Biochemist: The target is a TIM barrel protein from Alphaproteobacteria, possibly just one domain: MWRMVPSASPLDEKMSRRLTLSRQQMGAYATRLAAFDARLRRHYGIRLAYHHHLMMVAETFQEICQLFDALSTEVGLLLDTGHAMAAGFDYRRLIDRYDTRICHIHLKDVRPAILERVRGQDLSFNAAVRAGMFTVPGDGCIDFGPVASFVLQSGYQAG

The starting binder is a nanobody, numbered sequentially: QVQLQESGGGLEQPGGSLRLSCATSGVAIYRLRTGWYRQAPGKQRELVATFSRRGKTHYADFVEGRFTISRDNAKNTVYLQMNGLRPEDTAVYYCHAATSRFRSPYPGSYWGQGTQVTVSS

The two are predicted to dock like this:
């Protein structure tokens, strides 16, 4: 499985200055990404898992939905608990909307005091990482119960 | 083994209504995430609506409240009620069904053959 990290705003740039795509540009991006996934599958047997991510094309819940509603259903979603929290949305919403698209998971926790500072000082992504905004599960504020339930329920659906 | 068969397409006037049906066999429909996609000539297939295994619905923005997806478990059928039809709704409409891809060596994604919807003045 190949993880896809989209074209990025500079990771040393203030996060408030993130470049965003128009609706039309997002549609075009979805088309190019689906075509790339199809070529990888056809020639190499590789499946893409798209990683939603701060400072990338799809960061917010709305952007993720715009992308995935336009994408080929063959392109998978990598669900990232930390990036969801840092982007200001509940990762449960991705499970609700895209459960059959999720093919990979990143379990990152978030330290809430550092996230608050990152937002208040408009730090860059790289500065936020250096400050310790992301951490291991259990050291932050994220409830991992829902994603654990998703994993267990997905295992029972096989067969 | 999962098979999807659409019906209910046709020619309609702007402002009119159509009800699409997707009869499902090979698996109980409540075990699938189901949905409708459409593809106009020269365009990429795009999401119209989905119906989760737990009964949650989601709609593409262009639907603007005009379409309703529903599921009848007893008939193993998913529906798309299309009201307020516009010429830009002209497309082949496909039923889609999927199972989880997570930790599944054989994830299922299934499509019907499509049904044509044409809206002309």
């Amino acid at each position: 499985m190949w993880r896809m990290v989209p074209s990025a705003s500079p990771l040393d740039e203030k996060m408030s200055r993130r470049l965003t795509l128009s609706r039309q540009q997002m549609g075009a991006y979805a088309t190019r990404l689906a075509a790339f996934d199809a070529r990888l599958r056809r020639h190499y047997g590789i499946r893409l898992a798209y990683h939603h991510h701060l400072m990338m094309v799809a960061e917010t819940f709305q952007e993720i939905c715009q992308l995935f509603d336009a994408l080929s259903t063959e392109v998978g979603l990598l669900l990232d608990t930390g990036h969801a929290m840092a982007a200001g949305f509940d990762y449960r919403r991705l499970i609700d909307r895209y459960d059959t698209r999720i093919c990979h998971i990143h379990l990152k926790d978030v330290r809430p005091a550092i996230l608050e500072r990152v937002r208040g000082q408009d730090l860059s992504f790289n500065a936020a990482v250096r400050a310790g905004m992301f951490t291991v599960p259990g050291d932050g504020c994220i409830d991992f119960g829902p994603v654990a339930s998703f994993v267990l329920q997905s295992g029972y659906q096989a067969g | 083994q999962v098979q999807l068969q659409e019906s209910g397409g046709g020619l309609e006037q702007p402002g009119g209504s159509l009800r699409l049906s997707c009869a499902t066999s090979g698996v109980a429909i409540y075990r699938l995430r189901t949905g409708w996609y459409r593809q106009a000539p020269g365009k990429q297939r795009e999401l119209v609506a989905t119906f989760s295994r737990r009964g949650k619905t989601h709609y593409a923005d262009f639907v603007e409240g005009r379409f309703t997806i529903s599921r009848d478990n007893a008939k193993n059928t998913v529906y798309l009620q299309m009201n307020g039809l516009r010429p830009e709704d002209t497309a082949v409409y496909y039923c889609h069904a999927a199972t989880s891809r997570f930790r599944s060596p054989y994830p299922g994604s299934y499509w019907g053959q499509g049904t044509q919807v044409t809206v002309s003045s």

How does it sit?

Structural biologist: The structures and outcomes here reflect how a prediction model sees the interface, and none is a laboratory measurement. CDR1 and CDR2 face a helix carrying the target's Asp96, Arg97 and Asp99. CDR3 reaches between target Cys103 and Phe150, while framework Tyr37 and Trp111 rest on target Thr73.

Biochemist: What happens with R33T and F102M?

Structural biologist: Arg33 in CDR1 bonds to target Asp96, Arg97 and Asp99, while Phe102 in CDR3 lies against target Ile105, Phe150 and their neighbors. This candidate is predicted to bind better and becomes the parent sequence. Thr33 hydrogen-bonds to target Asp99 and Thr100, and Met102 fills much the same patch. A shorter residue 33 may let CDR2 settle against Asp99, but neither substitution is tested alone.

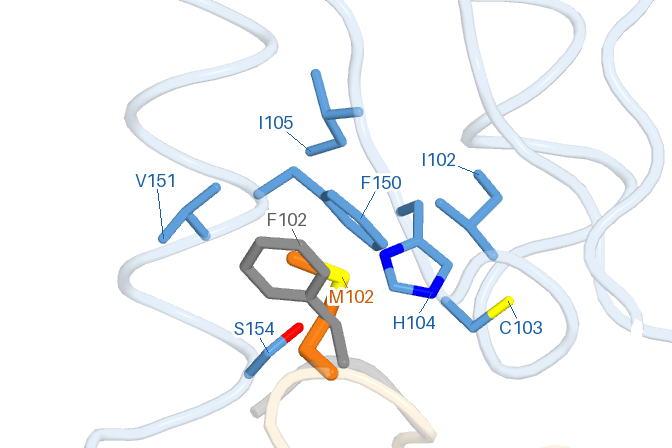
F102M beside target Ile105 and Phe150, with the old side chain gray, the new one orange and target residues blue. Dashes in these pictures mark polar contacts in a single prediction; some don't hold up in repeat predictions, and the text doesn't count them.

Biochemist: How about R53Y with S109Y?

Structural biologist: Arg53 in CDR2 forms a salt bridge with target Asp99, and Ser109 in CDR3 hydrogen-bonds to target Glu74. The pair comes out far behind in the prediction. Both tyrosines find contacts, but Tyr53 has no positive charge to offer Asp99, a likely cost.

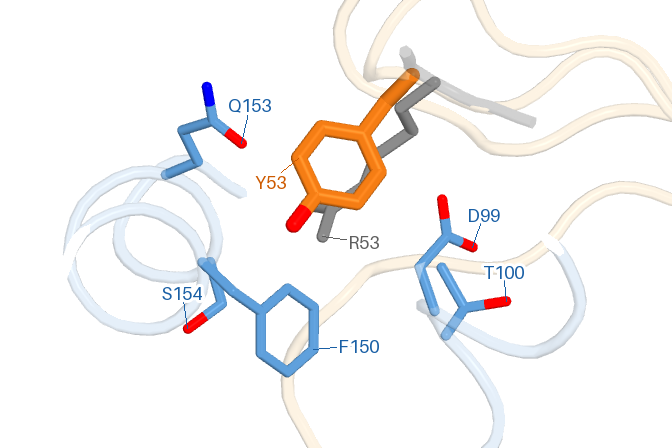
R53Y near target Asp99, Thr100 and Gln153.

Biochemist: And R53E with R54Y?

Structural biologist: Beside Arg53, Arg54 pairs with target Asp96. Replacing both is expected to hurt badly, and no reliable placement emerges. Removing their charges and putting glutamate near the target's aspartates probably turns attraction into repulsion.

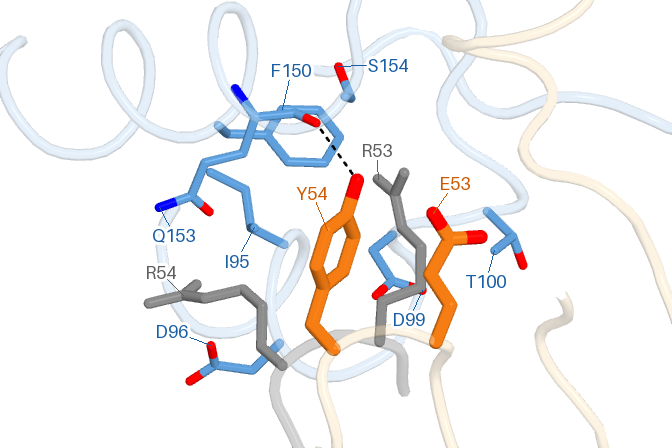
R54Y and R53E near target Asp96 and Asp99.

Biochemist: What do T33N and Y106E do?

Structural biologist: Thr33 bonds to target Asp99 and Thr100, while Tyr106 in CDR3 has no lasting partner. The candidate is much less likely to bind, by the model. Its position is uncertain, so contacts cannot explain why.

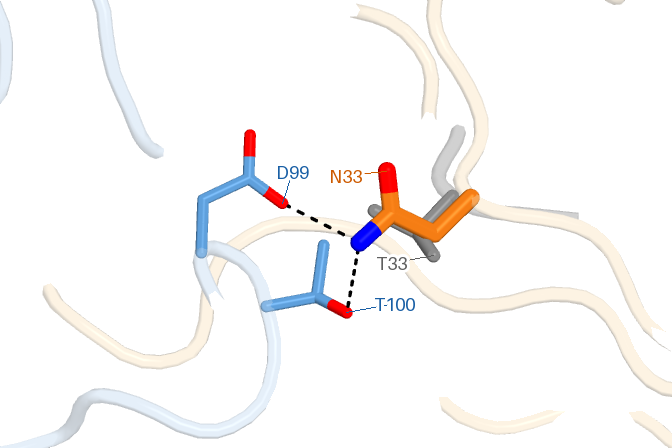
T33N beside target Asp99 and Thr100.

Biochemist: What about R54V and R101H?

Structural biologist: Arg54 pairs with target Asp96. The binder's Arg101, in CDR3, hydrogen-bonds to the backbone of the target's Thr73 to Val75 loop, despite nearby positive charges. These substitutions are predicted to impair binding. Val54 loses touch with the target and His101 lets go of that loop, so both may lack the necessary reach.

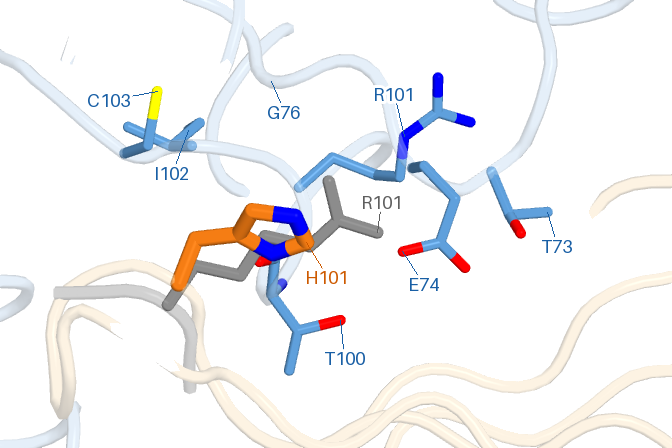
R101H near target Thr73, Glu74 and Cys103.

Biochemist: Suppose T33Y, R53Y and R101I come together?

Structural biologist: The original residues hold target Thr100, Asp99 and the Thr73 loop through polar bonds. Predicted binding is far worse, with no dependable arrangement. Losing so much polar anchoring could explain it.

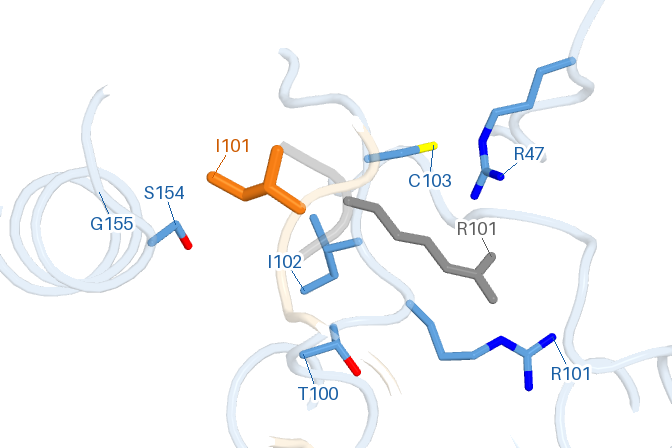
R101I overlaid on the parent's pose, near target Thr100 and Cys103.

Biochemist: How do S100G and R101Y fare?

Structural biologist: Ser100 in CDR3 touches target Ser154, and the binder's Arg101 grips the Thr73 loop. This candidate falls well behind in the prediction. Tyr101 leaves that loop for target Met1, Ile102 and Cys103, while Gly100 only grazes the target. Arg53 loses hydrogen bonds too, suggesting the disturbance spreads to CDR2.

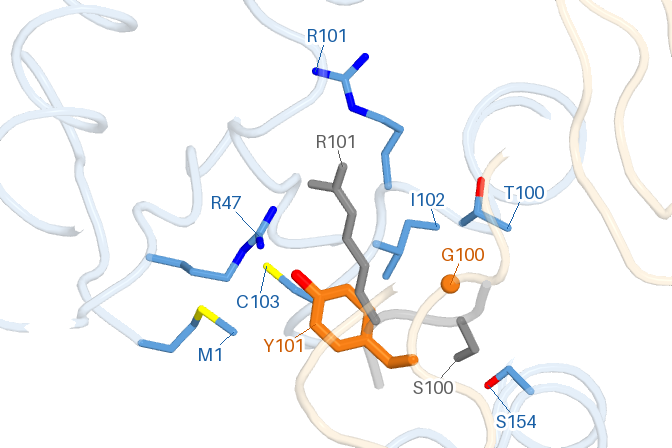
R101Y and S100G near target Met1, Ile102 and Cys103.

Biochemist: What of S52E, H96G and P105S?

Structural biologist: Ser52 in CDR2 touches target Asp99, His96 in CDR3 rests on target Thr73, and Pro105 brushes target Arg47. Together the substitutions are expected to hurt greatly, and the model cannot settle on a complex. Glutamate beside Asp99 is one plausible cause.

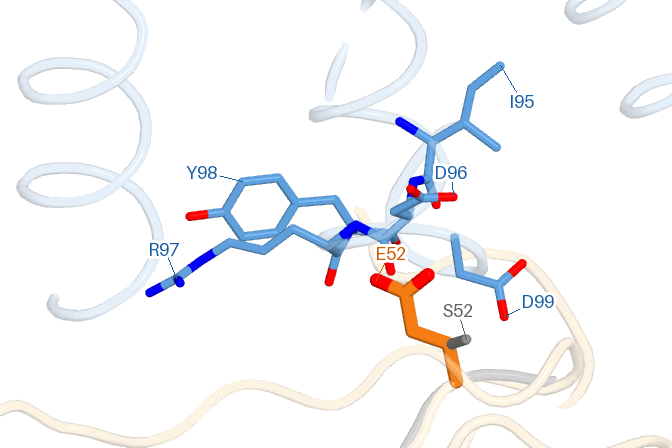
S52E overlaid on the parent's pose, near target Asp96 and Asp99.

Biochemist: And R53H with Y106I?

Structural biologist: Arg53 binds target Asp99 and Ser154, whereas Tyr106 makes no consistent contact. By the model, binding becomes much less likely, and the docking is unresolved. Histidine is shorter and mostly neutral, so it probably cannot replace the salt bridge.

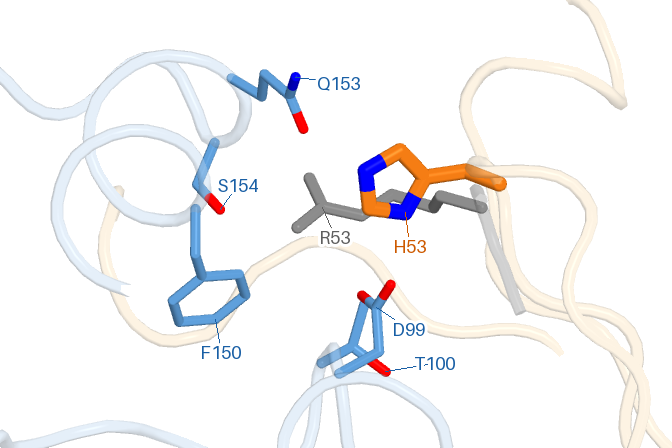
R53H near target Asp99 and Ser154.

Biochemist: What comes of A98E and T99G?

Structural biologist: Ala98 and Thr99 in CDR3 both skim target Thr100. Predicted binding is about unchanged, so the parent sequence stays. Glu98 hydrogen-bonds to Thr100, but the binder's Arg101 loses a bond there, perhaps offsetting the gain.

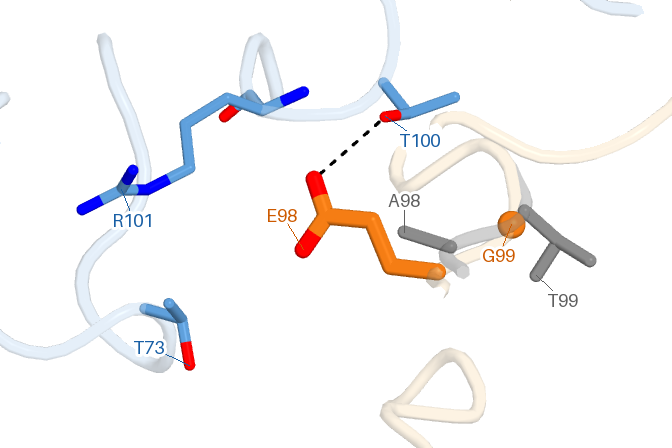
A98E and T99G near target Thr100 and Arg101.

Biochemist: How about M102W and P107A?

Structural biologist: Met102 occupies the target's Ile105 and Phe150 patch, and Pro107 in CDR3 leans on target Arg47. The candidate comes out level in the prediction and is not kept. Trp102 also reaches target His104 and Ala107 meets target Glu74, while the binder's Arg101 loses some bonds. The patch seems to tolerate various large hydrophobic groups.

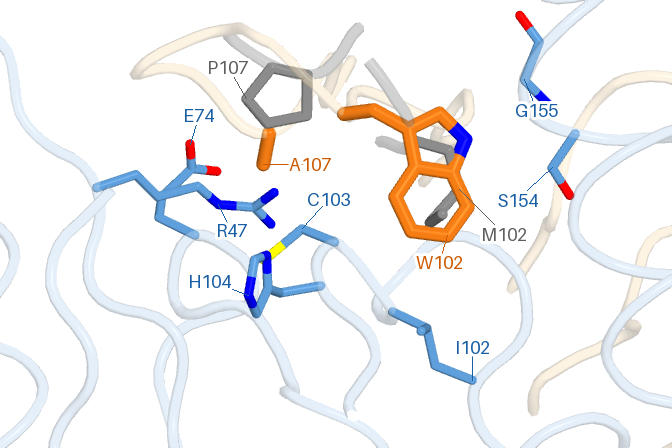
M102W and P107A near target Cys103, His104 and Glu74.

Biochemist: What about K56R and S109Y?

Structural biologist: Lys56 in CDR2 touches target Asp96, and Ser109 bonds to target Glu74. This pair is predicted to bind worse. Arg56 gains a salt bridge with Asp96, but Tyr109 merely lies against Glu74. That lost hydrogen bond may matter, as it also disappears in the earlier S109Y candidate.

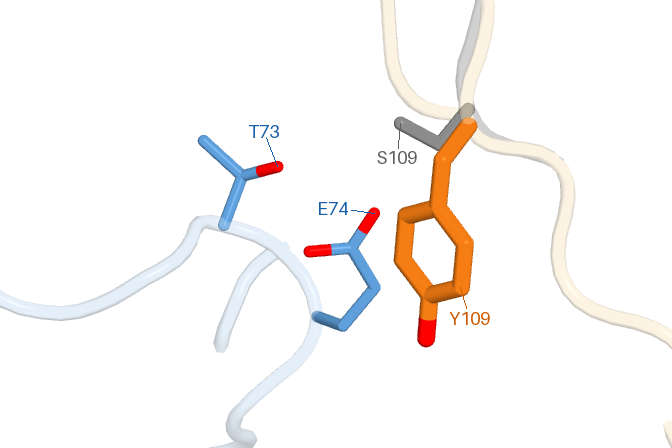
S109Y beside target Thr73 and Glu74.

Biochemist: And A98N with R101N?

Structural biologist: Ala98 skims target Thr100, and the binder's Arg101 holds the Thr73 loop. The substitutions are expected to hurt. Asn98 adds little, while Asn101 stays with target Thr100 and Cys103 but appears too short for the loop.

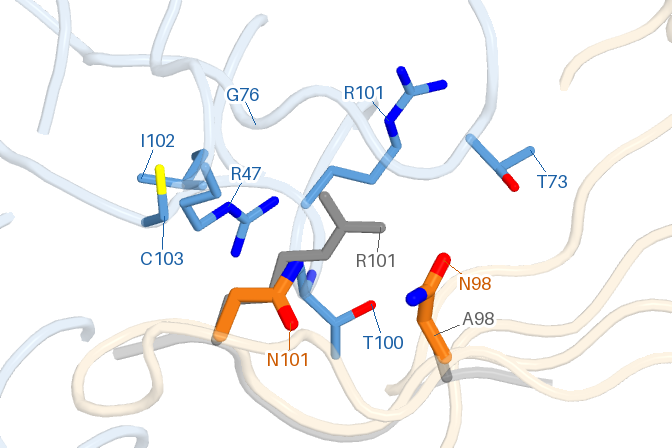
R101N and A98N near target Thr73, Thr100 and Cys103.

Biochemist: What do R53Q, R54F and H58Q do?

Structural biologist: These CDR2 residues engage target Asp99, Asp96 and Arg97, respectively. The candidate lands far behind in the prediction, without a trustworthy orientation. Losing the charges that face the aspartates is again a likely reason.

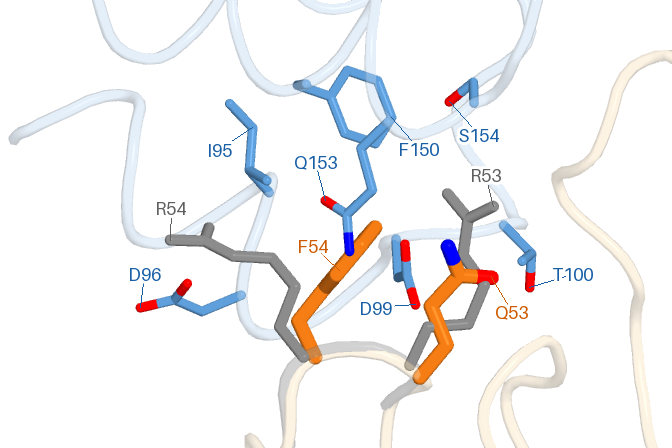
R54F and R53Q overlaid on the parent's pose, near target Asp96 and Asp99.

Biochemist: How do H58Y and P105R fare?

Structural biologist: His58 hydrogen-bonds to target Arg97, and Pro105 brushes target Arg47. The pair is predicted to improve binding and becomes the parent sequence. Tyr58 gives up that bond but spreads across target Asp96 and Arg97, while Arg105 finds no stable partner. The broader ring may help, though an indirect contribution from Arg105 remains possible.

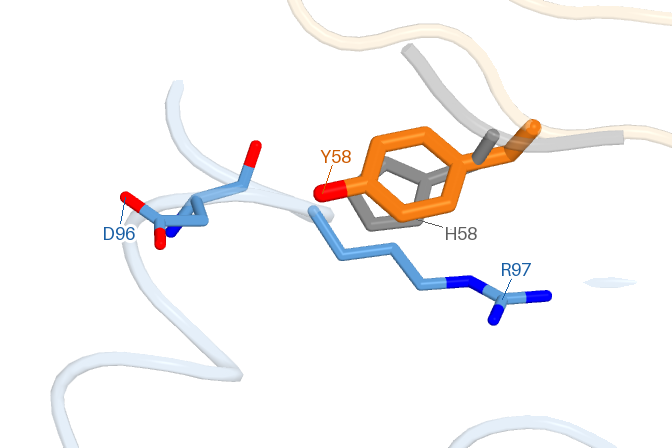
H58Y beside target Asp96 and Arg97.

Biochemist: What about A98E, R101K and M102F?

Structural biologist: Ala98 skims target Thr100, the binder's Arg101 bonds to the Thr73 loop, and Met102 fills the hydrophobic patch. This candidate comes out ahead in the prediction and is the new parent sequence. Glu98 hydrogen-bonds to Thr100, and Lys101 still reaches Thr73's backbone. Phe102 adds contact with target Val151 and a backbone bond to target Ile102. Since A98E with T99G makes no difference, the gain may depend on the combination.

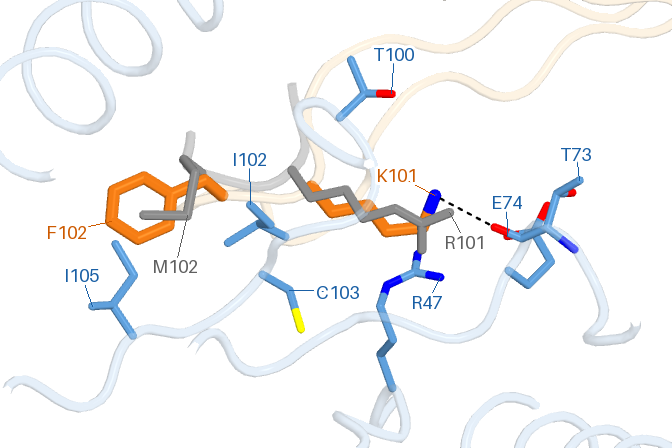
R101K and M102F near target Thr73, Ile102 and Ile105.

Biochemist: And K56S, S100G and P107Y?

Structural biologist: The original residues touch target Asp96, Thr100 and Arg47, respectively. Binding is predicted to be far worse, and the binder has no clear position. Glycine may loosen CDR3, as both S100G candidates suffer, but the cause is not isolated.

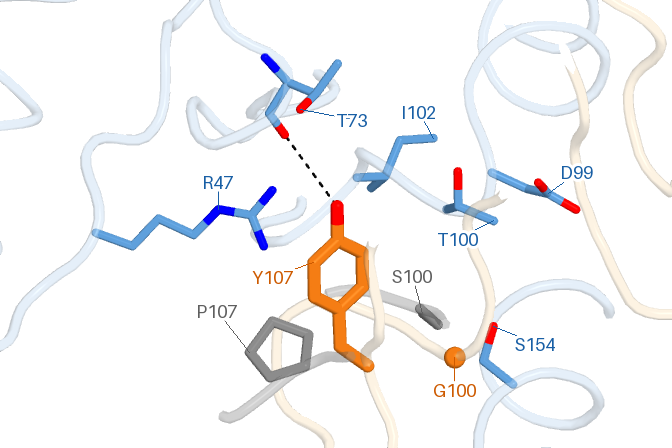
P107Y and S100G near target Arg47 and Thr100.

Biochemist: Which design is best overall?

Structural biologist: The one carrying R33T, H58Y, A98E, R101K and P105R, with Phe102 restored. It is predicted to bind far better than the start, with a confidently modelled interface: QVQLQESGGGLEQPGGSLRLSCATSGVAIYRLTTGWYRQAPGKQRELVATFSRRGKTYYADFVEGRFTISRDNAKNTVYLQMNGLRPEDTAVYYCHAETSKFRSRYPGSYWGQGTQVTVSS

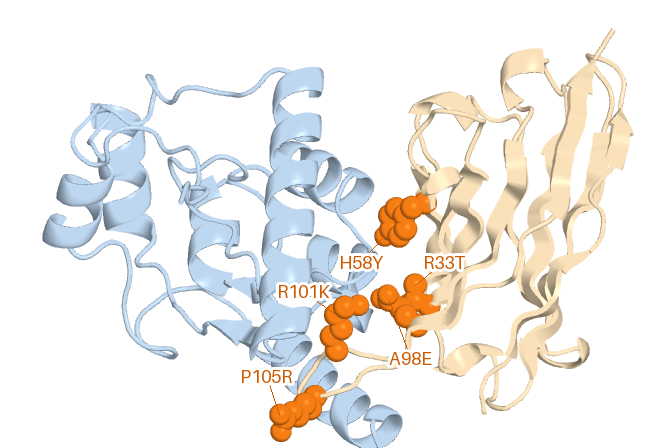
The final complex, with the target pale blue, the binder pale orange and side chains differing from the start as orange spheres.

Biochemist: So what does this target want?

Structural biologist: The predictions favor arginines at binder positions 53 and 54, facing target Asp99 and Asp96, and tyrosine at 58 across Arg97. Threonine at 33 and glutamate at 98 supply hydrogen bonds to target Thr100. Position 101 seems to need lysine or arginine to reach the Thr73 loop, and 102 a large hydrophobic side chain against target Ile105 and Phe150. Serine at 109 suits target Glu74.

Although these preferences come from combined substitutions, the predictions argue against neutral or acidic replacements for the CDR2 arginines, glutamate at 52, glycine at 100, tyrosine at 109, and short or aromatic residues at 101.